Shaping a nanobody against a ribonuclease P protein

The target is the ribonuclease P protein component from an unclassified Desulfotomaculum: MSSCFRIIKKNREFRWVFRVGRSVSNSSLVLYIRRNKDSSEKRFGFSVGKKVGKAVVRNRVKRLLKEICRVNKEVFPCGNDYVIIARKSAALENYHTLLDKLFLLLKKNQGGRAAGKASLGKTSLGKT

The starting binder is a nanobody (VHH) of 112 residues: EVQLVESGGGLVQAGGSLRLSCVASGIILSSNPMAWYRQPPGNERDWVATIVREFTFYADSVKGRFTVSRDNAKNTLYLQMNSLEPEDTATYYCWDHRRRIWGQGTLVTVSS

Here is the predicted structure of the unmutated complex.
């Protein structure tokens, strides 16, 4: 099993994904996906802001999200950067709940657009 | 102990169908991420499909043709393979990601 699990750490790289990536969300998570140039690579970024809770809570949520992605990395297509943002509701959720919510977002991205193309959904002024 | 036993492989003509089974013992399948992999002759193992809880994911090469499922009462993982092509010829393995164990494999040969 020669697959890469790489972590995005630099703020500039997160900002690139937020700017040009497409997103899907639910009550607990936002998933940003950006096509990258290396079709054999995939990278994961995790953003757990202060709204989620104190440092202990934020670290726990980040650790759970990292583990979910690490264990299931094959289901995330190569050639993309993935940034997972935890929302306030994630603070109280366990591994399985976070896994379900993340995978619903991944399925929504894969099934909602037959072509899987980049989207400007959040920047659209037709917001209804 | 924990065991995974695949069955259902065989020889089939292109365009045909097969259903593979993976019977698990010593573990509860419904709680584990489970996957199918395949190893074509002379090549490395390739991911085919994953089932995690109610979610299913597929490699692009099999999407629309293969379906992974499980029967929790029988503790069995399935792979339904339709519209088989010669390129699907491989030994198929089930994989328990939590315990990092493989089954022994079942050979599928698709003739043109």
């Amino acid at each position: 099993m020669s697959s890469c699990f790489r972590i995005i750490k630099k703020n500039r790289e997160f900002r690139w994904v937020f700017r040009v990536g497409r997103s899907v969300s639910n009550s607990s998570l936002v998933l940003y996906i950006r096509r990258n140039k290396d079709s054999s690579e995939k990278r994961f970024g995790f953003s757990v802001g202060k709204k989620v809770g104190k440092a202990v809570v934020r670290n726990r949520v980040k650790r759970l999200l990292k583990e979910i992605c690490r264990v299931n990395k094959e289901v995330f297509p190569c050639g993309n950067d993935y940034v997972i943002i935890a929302r306030k509701s994630a603070a109280l959720e366990n591994y399985h709940t976070l896994l379900d919510k993340l995978f619903l977002l991944l399925k929504k991205n894969q099934g909602g657009r037959a072509a899987g193309k980049a989207s400007l959904g959040k920047t659209s002024l037709g917001k209804t | 102990e924990v065991q995974l036993v695949e069955s259902g492989g065989g020889l089939v003509q292109a365009g045909g169908s097969l259903r593979l089974s993976c019977v698990a013992s010593g573990i509860i399948l419904s709680s584990n991420p489970m996957a199918w992999y395949r190893q074509p002759p002379g090549n490395e193992r390739d991911w085919v499909a994953t089932i995690v809880r109610e979610f299913t994911f597929y490699a692009d090469s099999v999407k629309g043709r293969f379906t992974v499922s499980r029967d929790n009462a029988k503790n069995t993982l399935y792979l339904q393979m339709n519209s088989l092509e010669p390129e699907d010829t491989a030994t198929y393995y089930c994989w328990d990601h939590r315990r990092r164990i493989w089954g022994q494999g079942t050979l599928v040969t698709v003739s043109s």

The site is mostly helical. One stretch of the target supplies V71, N72, E74 and V75, and another runs from Y95 to Q110, mixing hydrophobic L99, F103, L104 and L106 with charged D100 and K107. The starting nanobody meets this surface with CDR2, CDR3 and nearby framework residues. Numbering is sequential along each chain and follows no antibody scheme.

All structures and effects on binding described here are computed predictions, not measurements. Each mutant is made from, and compared with, the best nanobody so far, called the parent.

1. V52→Y changes a CDR2 valine that rests against target L99 and F103. Predicted affinity increases greatly, and this mutant becomes the parent. The tyrosine keeps both contacts and hydrogen-bonds to target D100, so it probably suits a spot where hydrophobic surface borders a carboxylate. The pose also shifts: nanobody R98 reaches target Y95, while nanobody T56 and F57 let go of target K107.

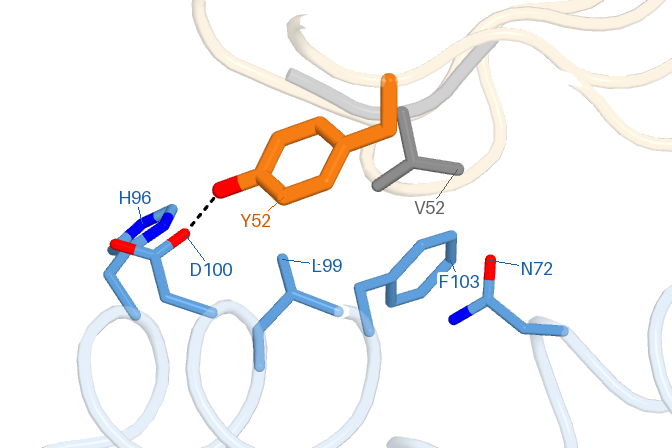
V52→Y, with the old side chain in gray, the new one in orange, and target N72, H96, L99, D100 and F103 in blue. In every panel, a dashed line is a polar contact in that particular model; some don't hold up in repeat predictions, and the text doesn't count them.

2. Y52→R/R53→H/F57→S/R98→Y replaces that tyrosine, the arginine paired with target D100, the phenylalanine lying on target V75, F103, L106 and Q110, and the arginine against target Y95. Predicted affinity decreases sharply. The mutant cannot be placed reliably, so its contacts are unknown, though stripping aromatic rings from a hydrophobic patch is a plausible cause.

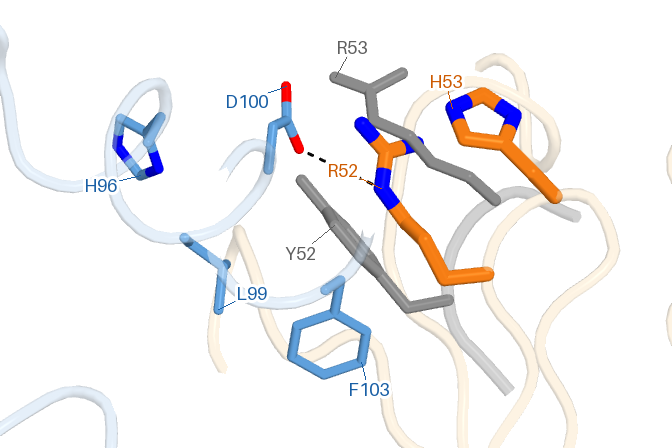
Y52→R/R53→H, shown with target H96, L99, D100 and F103.

3. Y52→W enlarges the ring that touches target L99, D100 and F103. The result is an increase in predicted affinity, and W52 is carried forward. In a shifted pose, the tryptophan still hydrogen-bonds to target D100 and now lies against H96 as well as L99 and F103. An indole likely helps by offering a broader face while retaining a hydrogen-bond donor.

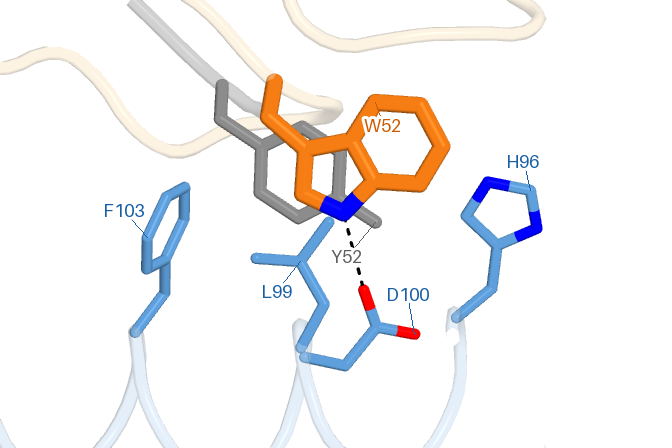
Y52→W among target H96, L99, D100 and F103.

4. P33→D puts an acid in place of a CDR1 proline that touches target L99. Predicted affinity decreases, so the parent stands. The aspartate stays against L99 and adds a hydrogen bond to target N72. In this parent, that bond may not repay the cost of losing proline's rigidity or of holding a charge beside a leucine.

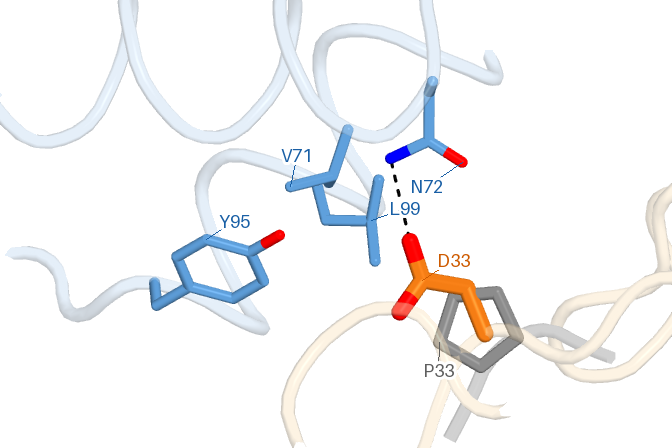
P33→D near target V71, N72, Y95 and L99.

5. N32→E/P33→A/T56→V/F57→Y alters two loops. In CDR1, N32 grazes target H96 and P33 sits on target L99; in CDR2, T56 makes a backbone hydrogen bond to target K107, and F57 covers target V75, F103, L106 and K107. There is a decrease in predicted affinity. The pose moves and E32 bonds to target H96, but A33 makes only glancing contact and V56 none that lasts. Y57 bonds to the backbone of target F103 while leaving L106 and K107. The lost packing may outweigh the new polar contacts.

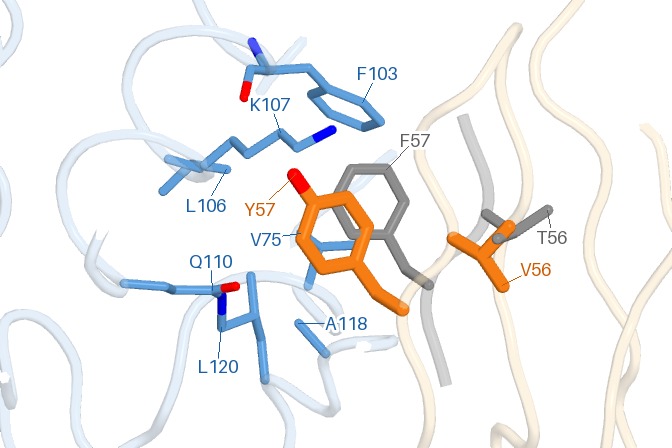
T56→V/F57→Y, with target residues including V75, F103, L106, K107 and Q110.

6. N32→H/W52→V/F55→L/H97→K replaces the asparagine near target H96, the tryptophan bonded to target D100, a phenylalanine on target F103 and L104, and a histidine on target V71. Predicted affinity decreases steeply. In the altered pose, K97 bonds to target N72 and forms a salt bridge with E74, L55 extends to target K107, and H32 has no stable partner. V52 retains only target F103, which makes the missing tryptophan a likely contributor.

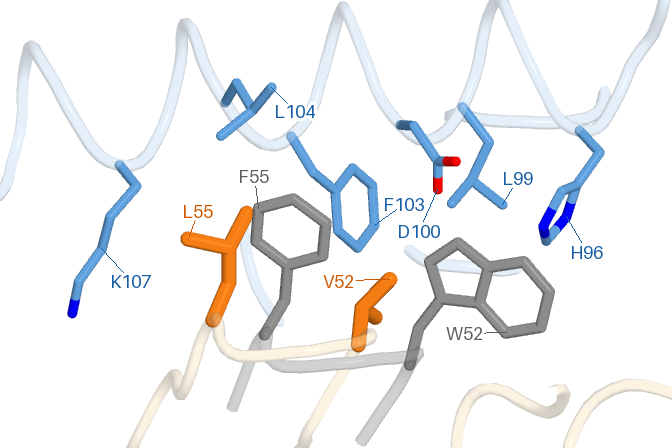
W52→V/F55→L against target H96, L99, D100, F103, L104 and K107.

7. R98→W swaps a CDR3 arginine that has no lasting target contact in this parent. Predicted affinity is essentially unchanged, and the parent is kept. The tryptophan finds no steady partner either, which is presumably why such different chemistry matters so little here.

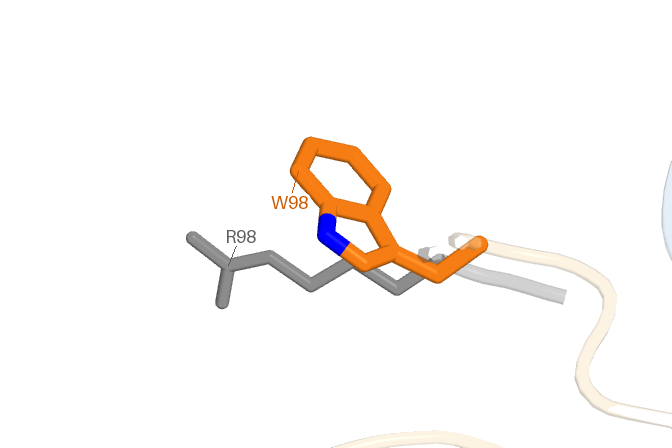
R98→W, with no target residue close enough to draw.

8. P33→D/H97→K/R98→W/R100→K changes the proline on target L99, the histidine on target V71, and two CDR3 arginines without stable contacts. Predicted affinity increases, and all four mutations enter the parent. D33 and K97 both hydrogen-bond to target N72, K97 still touches target V71, and W98 now lies against target Y95 and H96; K100 remains free. Alone, P33→D is unfavorable and R98→W neutral, so the residues may depend on one another, and no single mutation can take the credit.

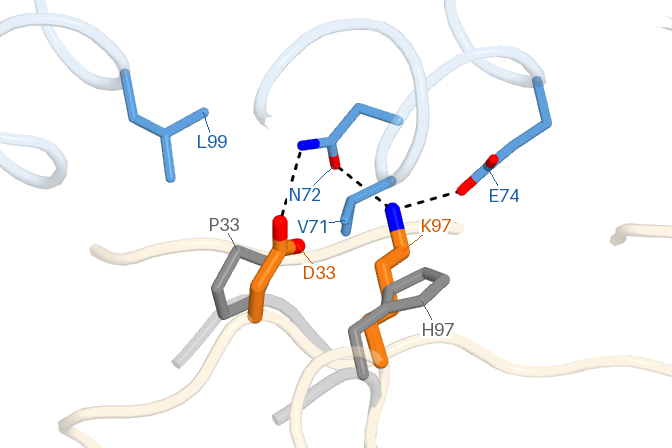
P33→D/H97→K around target V71, N72, E74 and L99.

9. L29→I/D33→P/W52→V/F55→S changes a CDR1 leucine with no steady contact, the aspartate bonded to target N72, and two aromatics that together cover target H96, L99, D100, F103 and L104. A large decrease in predicted affinity follows. I29 stays unengaged, P33 and S55 only brush the target, and V52 keeps just target L99 and F103. Losing aromatic surface and hydrogen bonds together probably accounts for the result.

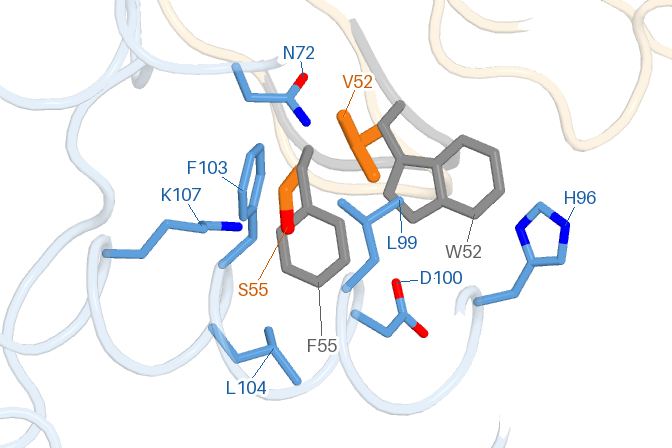
W52→V/F55→S, with target residues including H96, L99, D100, F103 and L104.

10. D33→E/R53→K/F57→Y/W98→E affects the hydrogen bond to target N72, the salt bridge to target D100, the ring on the patch around target V75 and F103, and the ring on target Y95 and H96. Predicted affinity decreases greatly. No dependable pose emerges, so contacts cannot explain the loss. Three of the swaps look conservative, but even small changes in reach or polarity may add up.

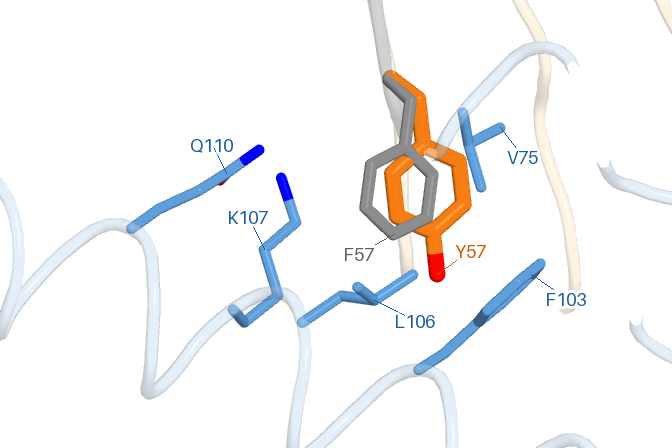
F57→Y, with the mutant laid onto the parent's pose beside target V75, F103, L106, K107 and Q110.

11. T56→V trades a hydroxyl for a methyl on the CDR2 residue whose backbone bonds to target K107. Predicted affinity holds about level, and the parent keeps T56. Valine makes the same backbone bond, suggesting that the threonine hydroxyl contributes little.

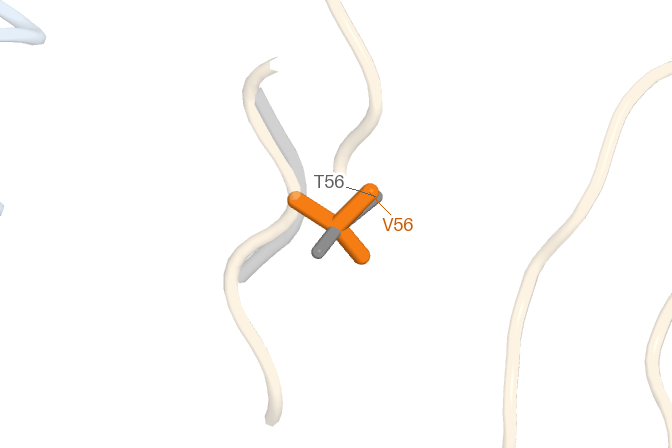
T56→V, with no target residue near enough to appear.

12. K97→R keeps the positive charge on the CDR3 residue that touches target V71 and bonds to target N72. Predicted affinity decreases sharply. Arginine preserves both interactions and adds a bond to the backbone of target V71 and a salt bridge with target E74, while nanobody F55 gains target K107. These contacts do not explain the result: a busier interface need not be a better one.

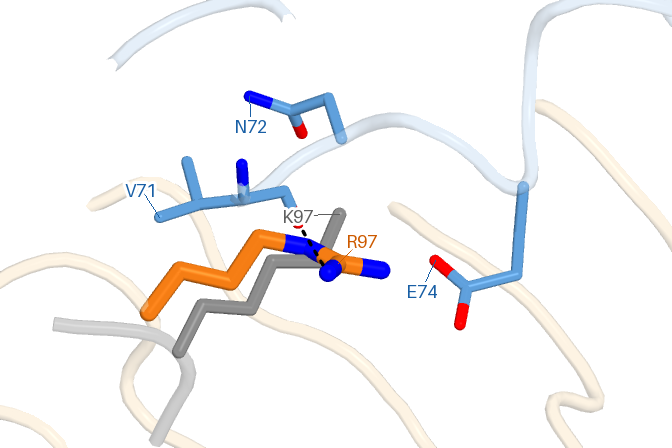
K97→R beside target V71, N72 and E74.

13. D33→M/F55→N/T56→E/W98→S replaces the residues bonded to target N72 and K107, the phenylalanine on target D100, F103 and L104, and the tryptophan on target Y95 and H96. The mutant shows a large decrease in predicted affinity. M33 lies against target N72, L99 and F103 without the hydrogen bond, N55 touches target F103 and K107, E56 skims target K107, and S98 disengages. Nanobody W52 also loses target H96. Replacing two rings with small polar groups is a likely part of the cost.

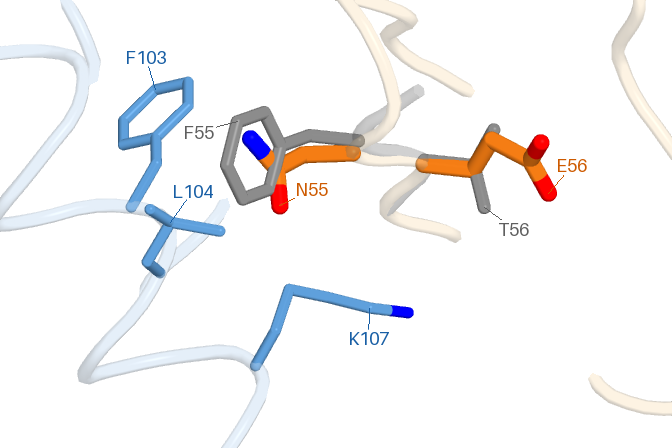
F55→N/T56→E, with the parent laid onto the mutant's pose near target F103, L104 and K107.

14. T50→G removes a small CDR2 side chain that rests on target V75. Predicted affinity decreases steeply. Glycine makes no lasting contact, and the pose shifts: nanobody W47 leaves target V75, nanobody D33 loses its bond to target N72, and nanobody W52 exchanges target H96 for N72 and E74. The threonine seems to act as a spacer that keeps its neighbors aligned.

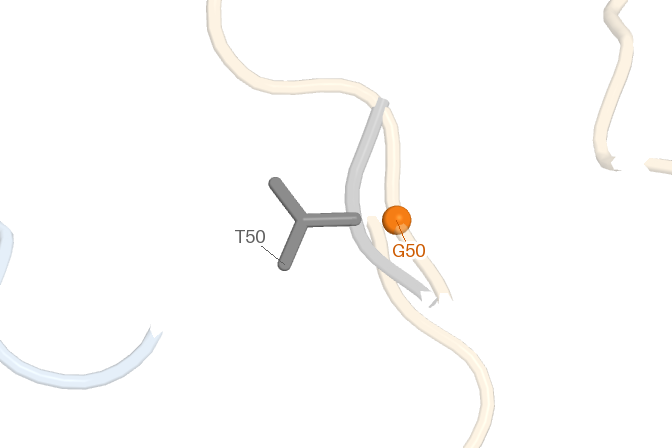
T50→G, with the parent laid onto the mutant's pose and no target residue close enough to draw.

15. F57→M substitutes a flexible hydrophobic chain for the ring on target V75, F103, L106 and K107. Predicted affinity decreases. Methionine touches the same residues, and nanobody T50 gains target F103, so the partners alone do not account for the change. A flat, rigid ring may simply fill this patch better.

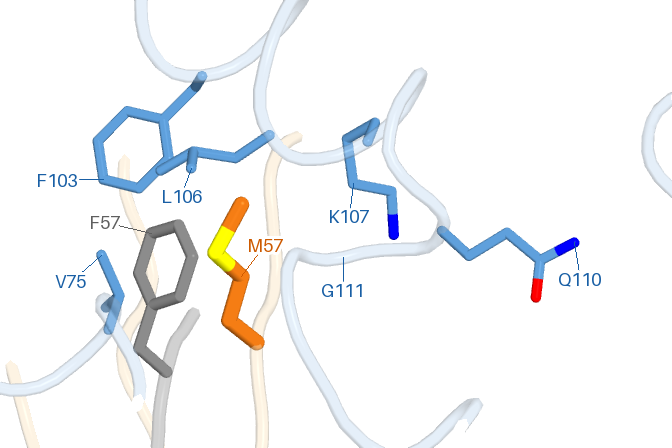
F57→M, with target residues including V75, F103, L106 and K107.

16. D33→L/W52→V/R53→G/F55→L changes the partner of target N72 and the three CDR2 residues around target D100, two of which also touch target F103. The decrease in predicted affinity is large. L33 makes only faint contacts, G53 has no steady ones, and V52 and L55 keep only hydrophobic partners, while nanobody F57 loses target K107. None of the mutated residues now engages target D100, which probably contributes.

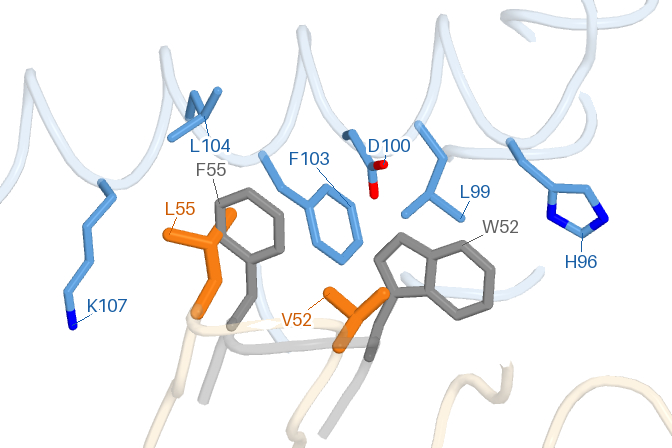
W52→V/F55→L, shown with target H96, L99, D100, F103, L104 and K107.

17. D33→G/T50→S/R53→T/F57→I shrinks the residues that meet, respectively, target N72, V75, D100 and the patch around F103 and L106. Predicted affinity decreases greatly, and the parent stays. The mutant's placement is too uncertain to read contacts from; trimming polar and hydrophobic anchors together may leave too little to fix an orientation.

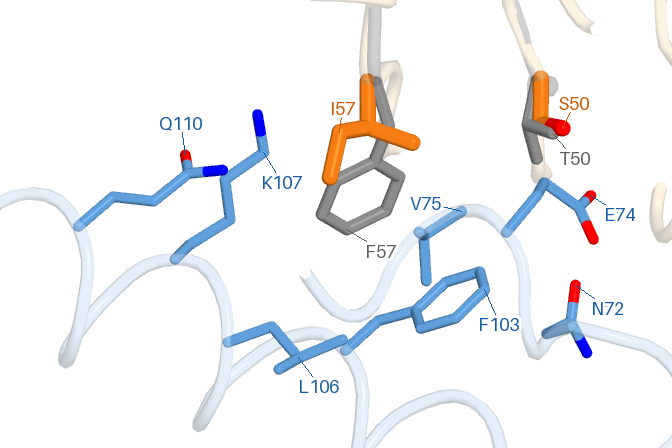
T50→S/F57→I, with the mutant laid onto the parent's pose near target residues including E74, V75, F103 and L106.

The best design is mutant 8, which carries P33→D/V52→W/H97→K/R98→W/R100→K relative to the start. Its predicted affinity is far higher than the starting nanobody's, and its interface is modelled with confidence.

Its sequence is: EVQLVESGGGLVQAGGSLRLSCVASGIILSSNDMAWYRQPPGNERDWVATIWREFTFYADSVKGRFTVSRDNAKNTLYLQMNSLEPEDTATYYCWDKWRKIWGQGTLVTVSS

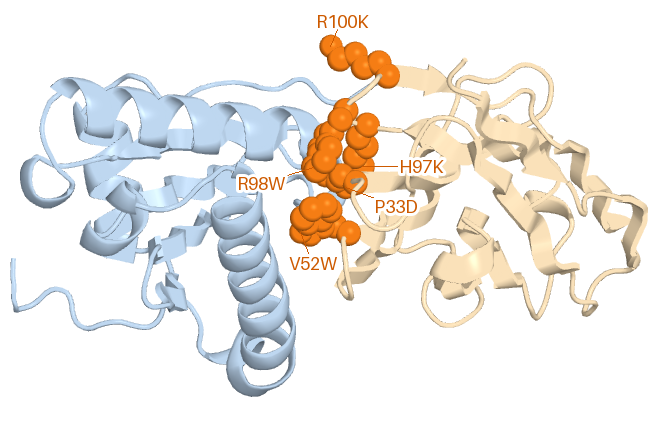
The whole final complex, with the target in pale blue, the nanobody in pale orange, and side chains that differ from the start as orange spheres.

Against this target, the predictions favor an aromatic CDR2 gathered around target F103. The clearest preference is at nanobody position 52, for a large ring that covers target L99 and F103 while hydrogen-bonding to D100: tryptophan does better than tyrosine, and tyrosine far better than valine. Nanobody position 57 prefers phenylalanine to methionine, and position 50 strongly prefers threonine to glycine, joining framework W47 on target V75. Nanobody R53, paired with target D100, and F55, on target F103 and L104, also look worth keeping, although they only ever change alongside other residues. Position 56 bonds through its backbone and tolerates valine.

Beside this core, the predictions favor nanobody D33 and K97 bonded to target N72, with nanobody W98 against target Y95 and H96. These arrive together with nanobody K100 and are best treated as a set. The changes to avoid are shrinking the CDR2 aromatics, removing the side chain at position 50, and putting arginine in place of K97. An added hydrogen bond or salt bridge is not enough reason to keep a mutation, since several mutants gain one and still lose predicted affinity.